Engineer: What chemical problem does this site on the type IV secretion protein Rhs pose?

Analyst: It is mostly loops, mixing greasy side chains with polar groups. A binder has to cover the former without stranding the latter away from water.

Engineer: The target sequence is: MTIHDASKKKKKDDKKQNDDSVRKLTTGEVALARTVFGNRIDYEKVKIHHGSYLPFGLQNENVAMTPNGELYFRTTLYREDFSQTLDDLQHLFIHEMSHVWQRARGMNVIGRGLVSWLVSYHYTLDGRLLSDYPMEQQAQIIADHFTLQAHGYKAWITLRRSNDVTLDGDISESAIRQHYKEALRGFPW

The starting design, a helical minibinder of 63 residues, is: NKLEFLKKLYYILLYELMDMYDEYLRKKENGDKKGAKEALKEFKEFAKFFKEFRKFMEKAKKQ

Structure prediction before any mutation:
């Protein structure tokens, strides 16, 4: 479950506001997610909502949520096809799809609030396997690595400066490529 | 640091809100009308607290 920082600049370039609409993943979105999760997700069952999950304005415009294996984006974040977006929104899309994957594996994505708050949203890569991380950090690691693989080191560094990529420690390209490979042994399962 | 602590608390509270709303929706879908009514009431009370926390957090960011 990804919560974009409320400090991010709001964009109003969506074609039109279409609150409470629901759609399936596009062919491009499936292809993009498949590069990360393979056949571990039943992509035909994934839904993207243009609208908030929480009522009463409780989900800020810059907050995405995936509470039940379906993605909820308000207008600032919603795009009709995330595979055609820039690296920052593709990073967000893969982060939220990580929660779809976690749910498909039987992880309790909803009931993890207490455990998630005990740790920083920042992580280190220290030889642990992905499964040893708290679930929000797992989603960060997956999305950060996707950015490195799909968009390259320059994009990864740029997104780190904006706090979308949250790795602490040695950030040299050779080190992070090795450390992600170690952490992601066996992923996806 | 104070702002980093407030950001962590924001996420904790937001996740609790999401969990409480999901509980309401599940009880509603399962036909537990009494349980759903109670869950929604608790959700609304916590939501009031969360909205006050957001105001406090925005105020703290400007200092």

Analyst: Every structure and outcome here comes from computational prediction, with nothing measured in a lab. Each variant is compared with the reference, the best design so far.

Engineer: Should I expect Y10F, I12A and Y15E together to leave binding intact, or alter it?

Analyst: Alter it for the worse, by prediction, so the start remains the reference. There, binder Tyr10 hydrogen-bonds to target Asn60, Ile12 rests on target Trp117, and Tyr15 hydrogen-bonds to target Glu136 and the Met1 backbone. The variant has no reliable pose. Repulsion between the new glutamate and target Glu136 is plausible, but no change is isolated.

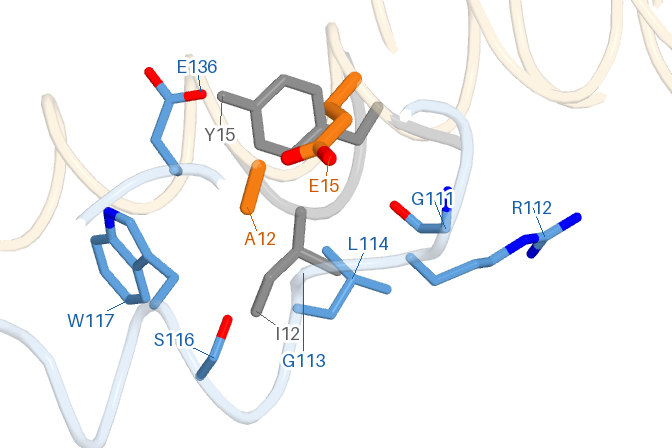
Y15E and I12A near target Trp117 and Glu136, with old side chains gray, new ones orange and target residues blue. In every panel, a dashed line is a polar contact in that particular model; the text counts only contacts that most of the models share.

Engineer: Is L14Q harmful or helpful?

Analyst: Very helpful, the prediction says, and this becomes the reference. Binder Leu14, in the first helix, touches target Ile3 and Met65. Glutamine keeps Met65, adds target Gln59, Asn60 and Val63, and hydrogen-bonds to the backbone of target Leu58 and Asn60. The pose shifts too. The amide probably satisfies loop backbone groups that leucine can only cover.

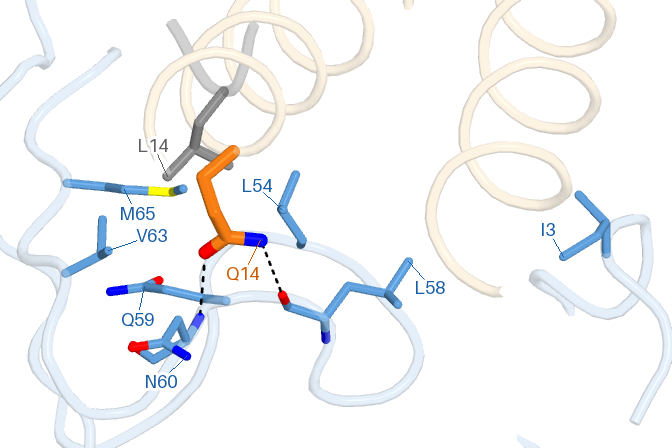
L14Q among target Leu58, Asn60, Val63 and Met65.

Engineer: Tell me whether M18Q raises, lowers or preserves binding.

Analyst: It lowers predicted binding sharply and is dropped. Binder Met18 lies against target Tyr53, Met65 and Pro67, and glutamine loses the proline. Though similar in length, an amide probably suits this nonpolar patch poorly.

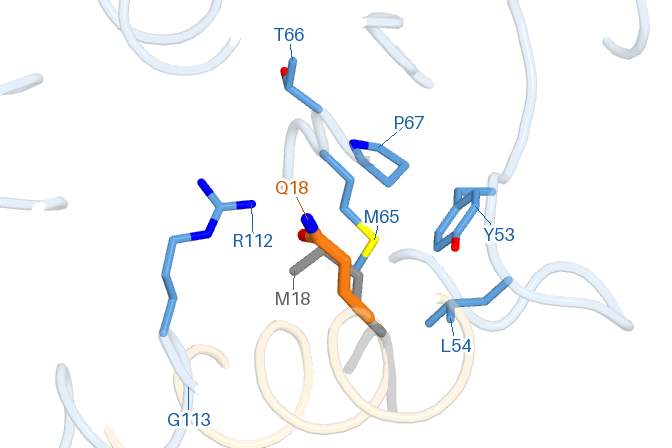
M18Q beside target Tyr53, Met65 and Pro67.

Engineer: Is combining Y11W, Q14M and L17E deleterious?

Analyst: Yes, severely in the prediction, and no dependable pose emerges. In the reference, binder Tyr11 touches target Val63 and Leu17 touches target Leu54. Methionine cannot reproduce binder Gln14's hydrogen bonds, glutamate brings charge to a greasy contact, and tryptophan adds bulk. Any could contribute.

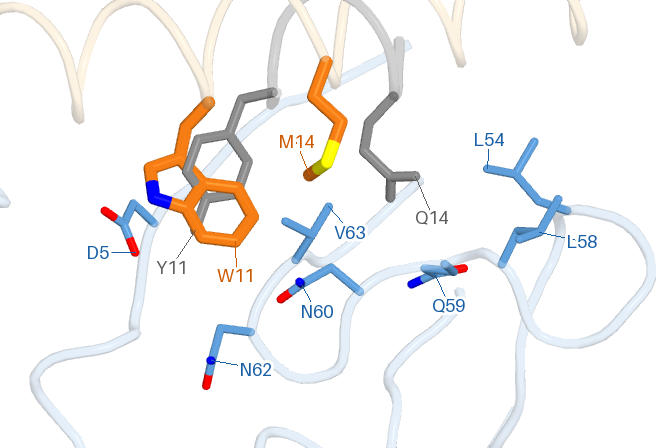
Y11W and Q14M near target Leu58, Asn60 and Val63.

Engineer: Should I expect K8R to leave binding intact?

Analyst: Yes, predicted binding is about the same, so lysine stays. Binder Lys8 has no steady partner here, while arginine reaches target Leu118. That added contact apparently counts for little.

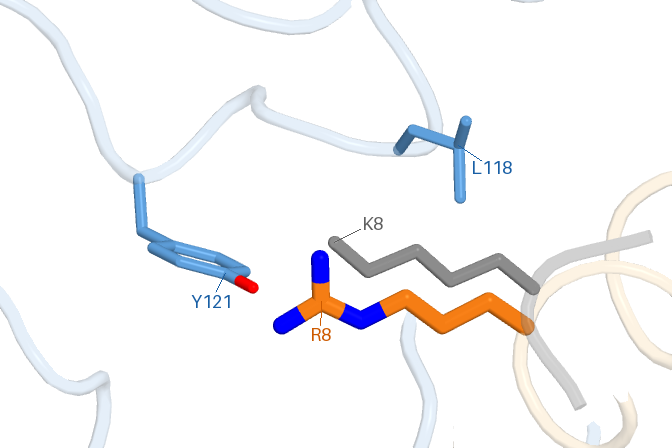
K8R near target Leu118 and Tyr121.

Engineer: Does K62R harm or help?

Analyst: Neither, as modelled, and it is not kept. At the end of the binder's second helix, neither side chain has a lasting target contact, and the charge is unchanged.

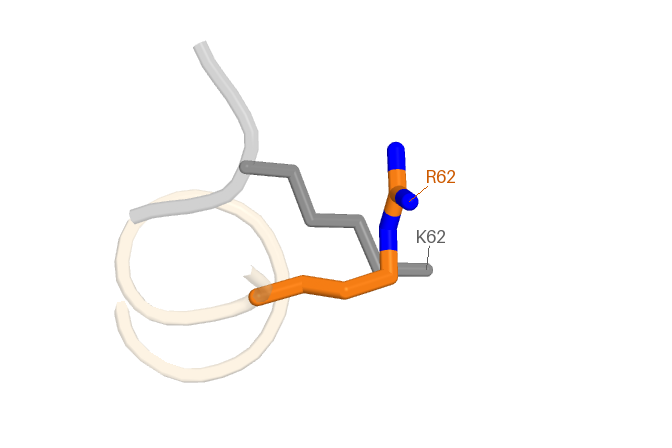
K62R, with the old binder laid onto the new pose and no target residue close enough to draw.

Engineer: Does F43L raise, lower or preserve binding?

Analyst: It greatly lowers predicted binding. From the second helix, binder Phe43 reaches target Leu54 and Pro55, whereas leucine holds no steady contact. Binder Asp19 gains hydrogen bonds to the target backbone, without rescuing the variant. The ring's reach seems to matter beyond being hydrophobic.

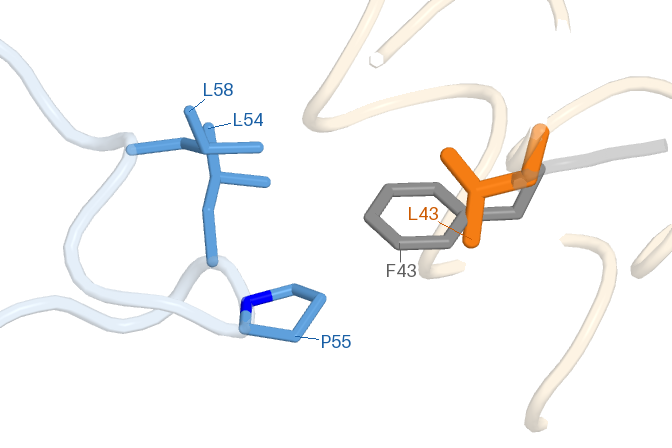
F43L beside target Leu54, Pro55 and Leu58.

Engineer: Are Y10F, D22T and R54E together deleterious?

Analyst: No, they are predicted to be advantageous, and they join L14Q in the reference. Binder Phe10 still leans on target Asn60, without tyrosine's hydrogen bond. Binder Thr22 keeps aspartate's hydrogen bond to target Tyr53 and adds contact with target Ile110, perhaps through its methyl group. Binder position 54 goes from grazing target Leu58 to grazing Asn60. The credit cannot be divided.

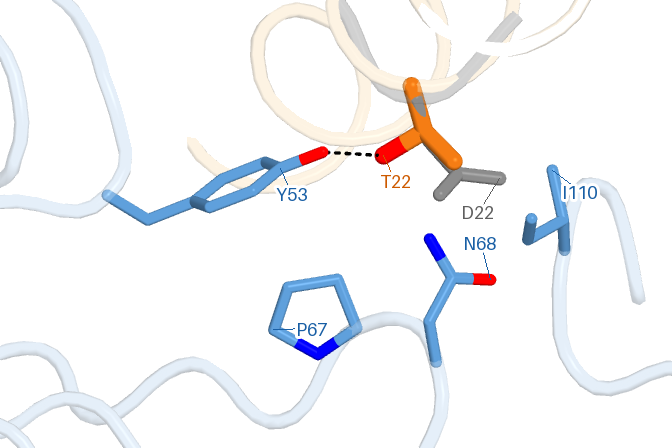
D22T near target Tyr53 and Ile110.

Engineer: Would F10W, Y15H and Y21R leave binding intact, or alter it?

Analyst: Alter it, much for the worse by prediction, leaving no trustworthy pose. In the reference, binder Phe10 meets target Asn60, Tyr15 meets target Val63 and Trp117, and Tyr21 covers target Tyr53, Leu54 and Pro55. Putting a charge on that last patch may be costly, but the other changes confound this.

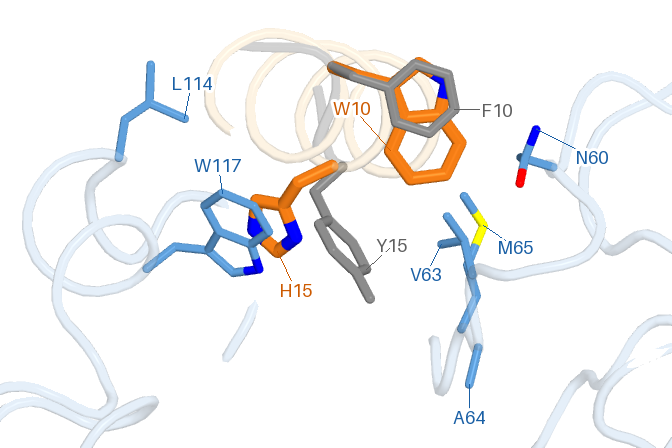
Y15H and F10W, laid onto the earlier design's pose, near target Asn60, Val63 and Trp117.

Engineer: Are Y11M, I12A and Y15H harmful or helpful?

Analyst: Neither, by prediction, so the reference stands. Binder Met11 keeps target Val63 but loses Trp117. Binder Ala12 keeps target Trp117 and Leu118 but loses Leu114. Binder His15 keeps target Trp117 but loses Val63 and the hydrogen bond to Ala64's backbone. New contacts may compensate, including binder Leu13 with target Leu114 and binder Met18 with target Trp117.

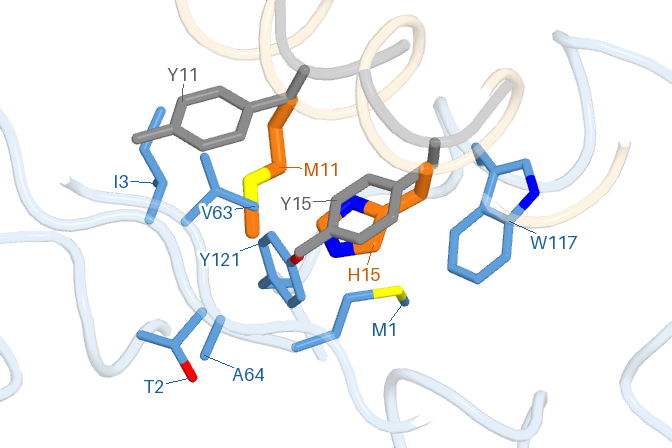
Y15H and Y11M near target Val63, Ala64 and Trp117.

Engineer: Say whether Y11W, I12W and T22L raise, lower or preserve binding.

Analyst: They lower computed binding steeply. Binder Trp11 only brushes target Val63 and Trp117, where tyrosine sits against both. Binder Trp12 loses target Leu118, though it gains Gly113 and a hydrogen bond to Arg112's backbone. Binder Leu22 loses target Ile110 and bonds to Tyr53 through its own backbone. The larger side chains may collectively fit poorly.

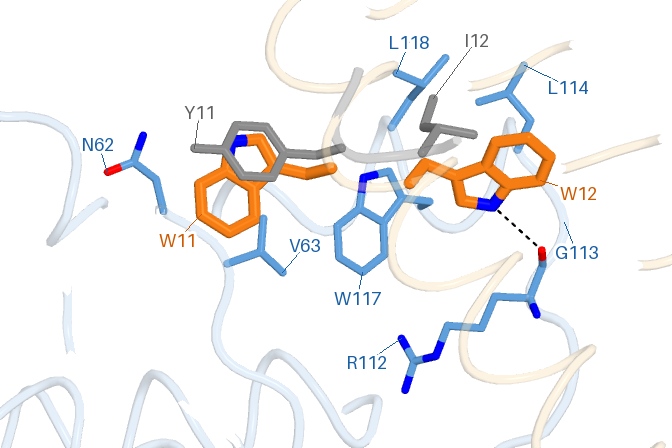
I12W and Y11W near target Val63, Leu114 and Trp117.

Engineer: Is D19E deleterious?

Analyst: No, it is predicted to be neutral, and aspartate stays. Binder Asp19 touches target Ile110 and hydrogen-bonds to Gly111's backbone. Glutamate keeps Ile110 and bonds to the backbone of target Arg112 and Gly113 instead, seemingly an even trade along the same stretch.

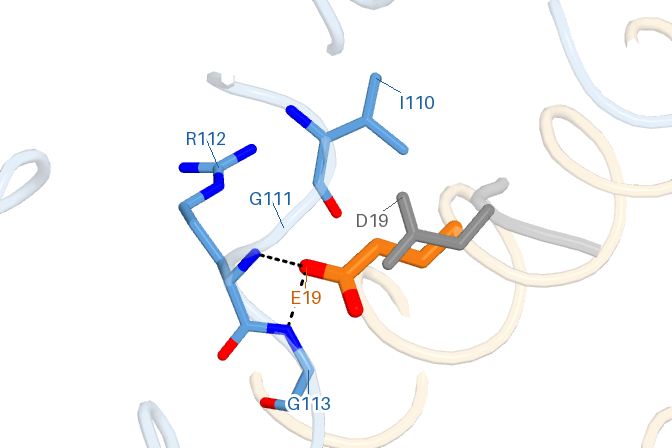
D19E beside target Ile110, Gly111, Arg112 and Gly113.

Engineer: Should I expect K8R, Y11F and Q14L to alter binding or leave it intact?

Analyst: Expect it to be far worse, going by the prediction. Binder Leu14 keeps target Val63 and Met65 but loses the hydrogen bonds to target Leu58 and Asn60. Binder Phe11 loses target Val63. Binder Arg8 bonds to the backbone of target Leu118, a residue Lys8 touches in this reference. Given the earlier L14Q result, reversing it is the likeliest cause.

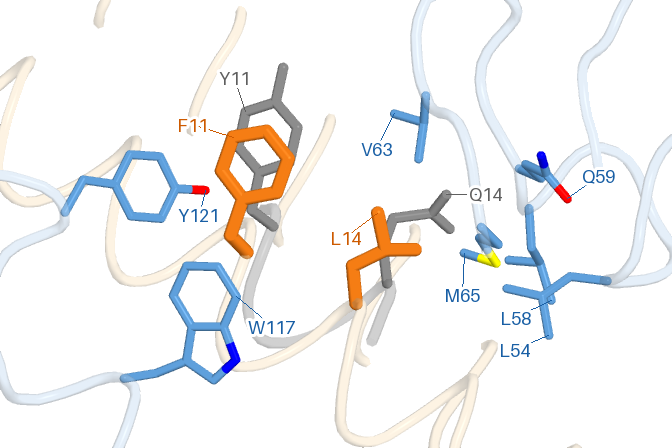
Q14L and Y11F near target Leu58, Val63, Met65 and Trp117.

Engineer: Do D19N, Y21V and L25M harm or help?

Analyst: They harm predicted binding and are dropped. Binder Asn19 keeps target Ile110 but loses the Gly111 hydrogen bond. Binder Val21 still meets target Tyr53, Leu54 and Pro55, and Met25 still meets target Tyr53, while binder Phe43 loses target Leu54. Thinner coverage of that loop may contribute, though nothing isolates it.

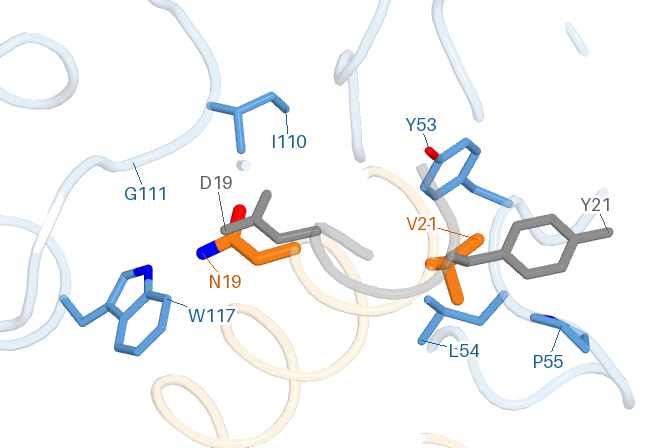
Y21V and D19N near target Tyr53, Leu54, Pro55 and Gly111.

Engineer: Does F5L raise, lower or preserve binding?

Analyst: It preserves modelled binding, and the reference is unchanged. Neither side chain at binder position 5 steadily engages the target. Binder Glu16 gains contact with target Leu114, to no evident benefit.

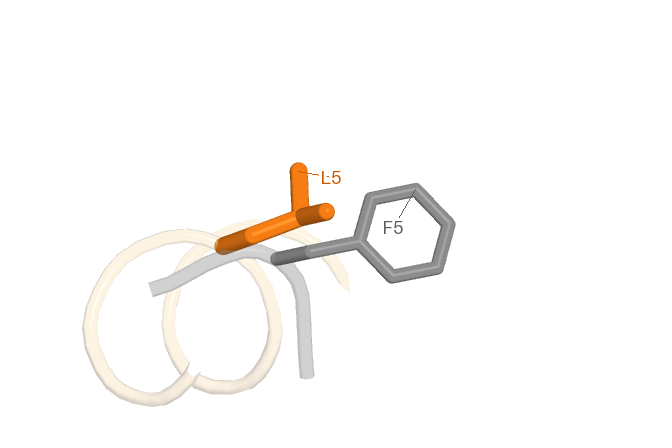
F5L, with no target residue close enough to draw.

Engineer: Is combining Y15S, F43H and A47R deleterious?

Analyst: Yes, strongly so in the prediction, with no credible pose to inspect. Serine removes the ring that binder Tyr15 lays on target Val63 and Trp117. Histidine is more polar than binder Phe43, which covers target Leu54, Pro55 and Leu58. Arginine adds bulk and charge where binder Ala47 skims target Leu58. The F43L result makes position 43 a suspect, without clearing the others.

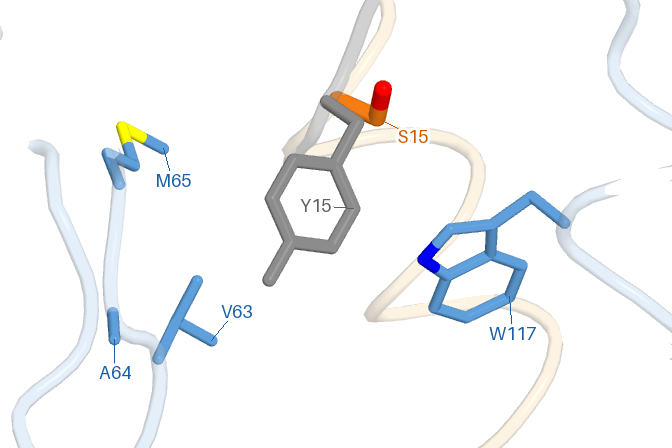
Y15S, laid onto the earlier design's pose, near target Val63, Ala64, Met65 and Trp117.

Engineer: Which design comes out best overall?

Analyst: The one carrying Y10F, L14Q, D22T and R54E. It is predicted to bind far better than the start, with a confidently modelled interface: NKLEFLKKLFYILQYELMDMYTEYLRKKENGDKKGAKEALKEFKEFAKFFKEFEKFMEKAKKQ

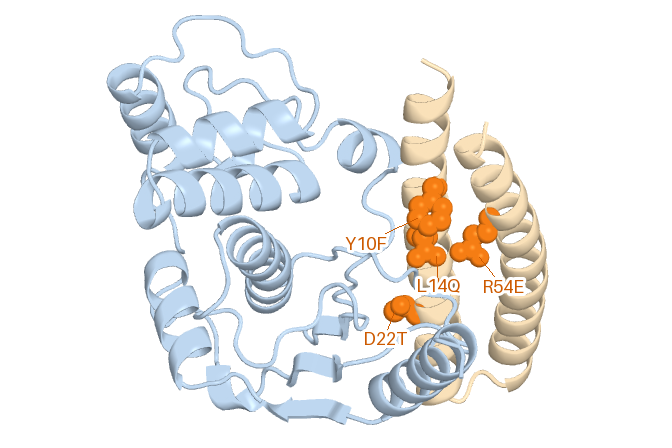
The whole final complex, target pale blue and binder pale orange, with side chains that differ from the start as orange spheres.

Engineer: What does this target want from a binder?

Analyst: The predictions favor a polar anchor amid hydrophobic packing. Single changes give the firmest evidence: glutamine at binder position 14 to bond with the backbone of target Leu58 and Asn60, methionine at 18 against target Tyr53, Met65 and Pro67, and phenylalanine at 43 to reach target Leu54 and Pro55.

Grouped changes lend weaker support to binder Phe10, Tyr21 and Thr22. Either acidic residue serves at binder position 19. Around target Trp117, binder positions 11, 12 and 15 tolerate one set of smaller side chains, and conservative changes at 5, 8 and 62 matter little.

The predictions argue against a nonpolar side chain at binder position 14, an amide at 18, or losing the phenyl ring at 43. Less certainly, they discourage crowding 11 and 12 with tryptophan, or placing charges at 17 and 21 against the target's greasy loop.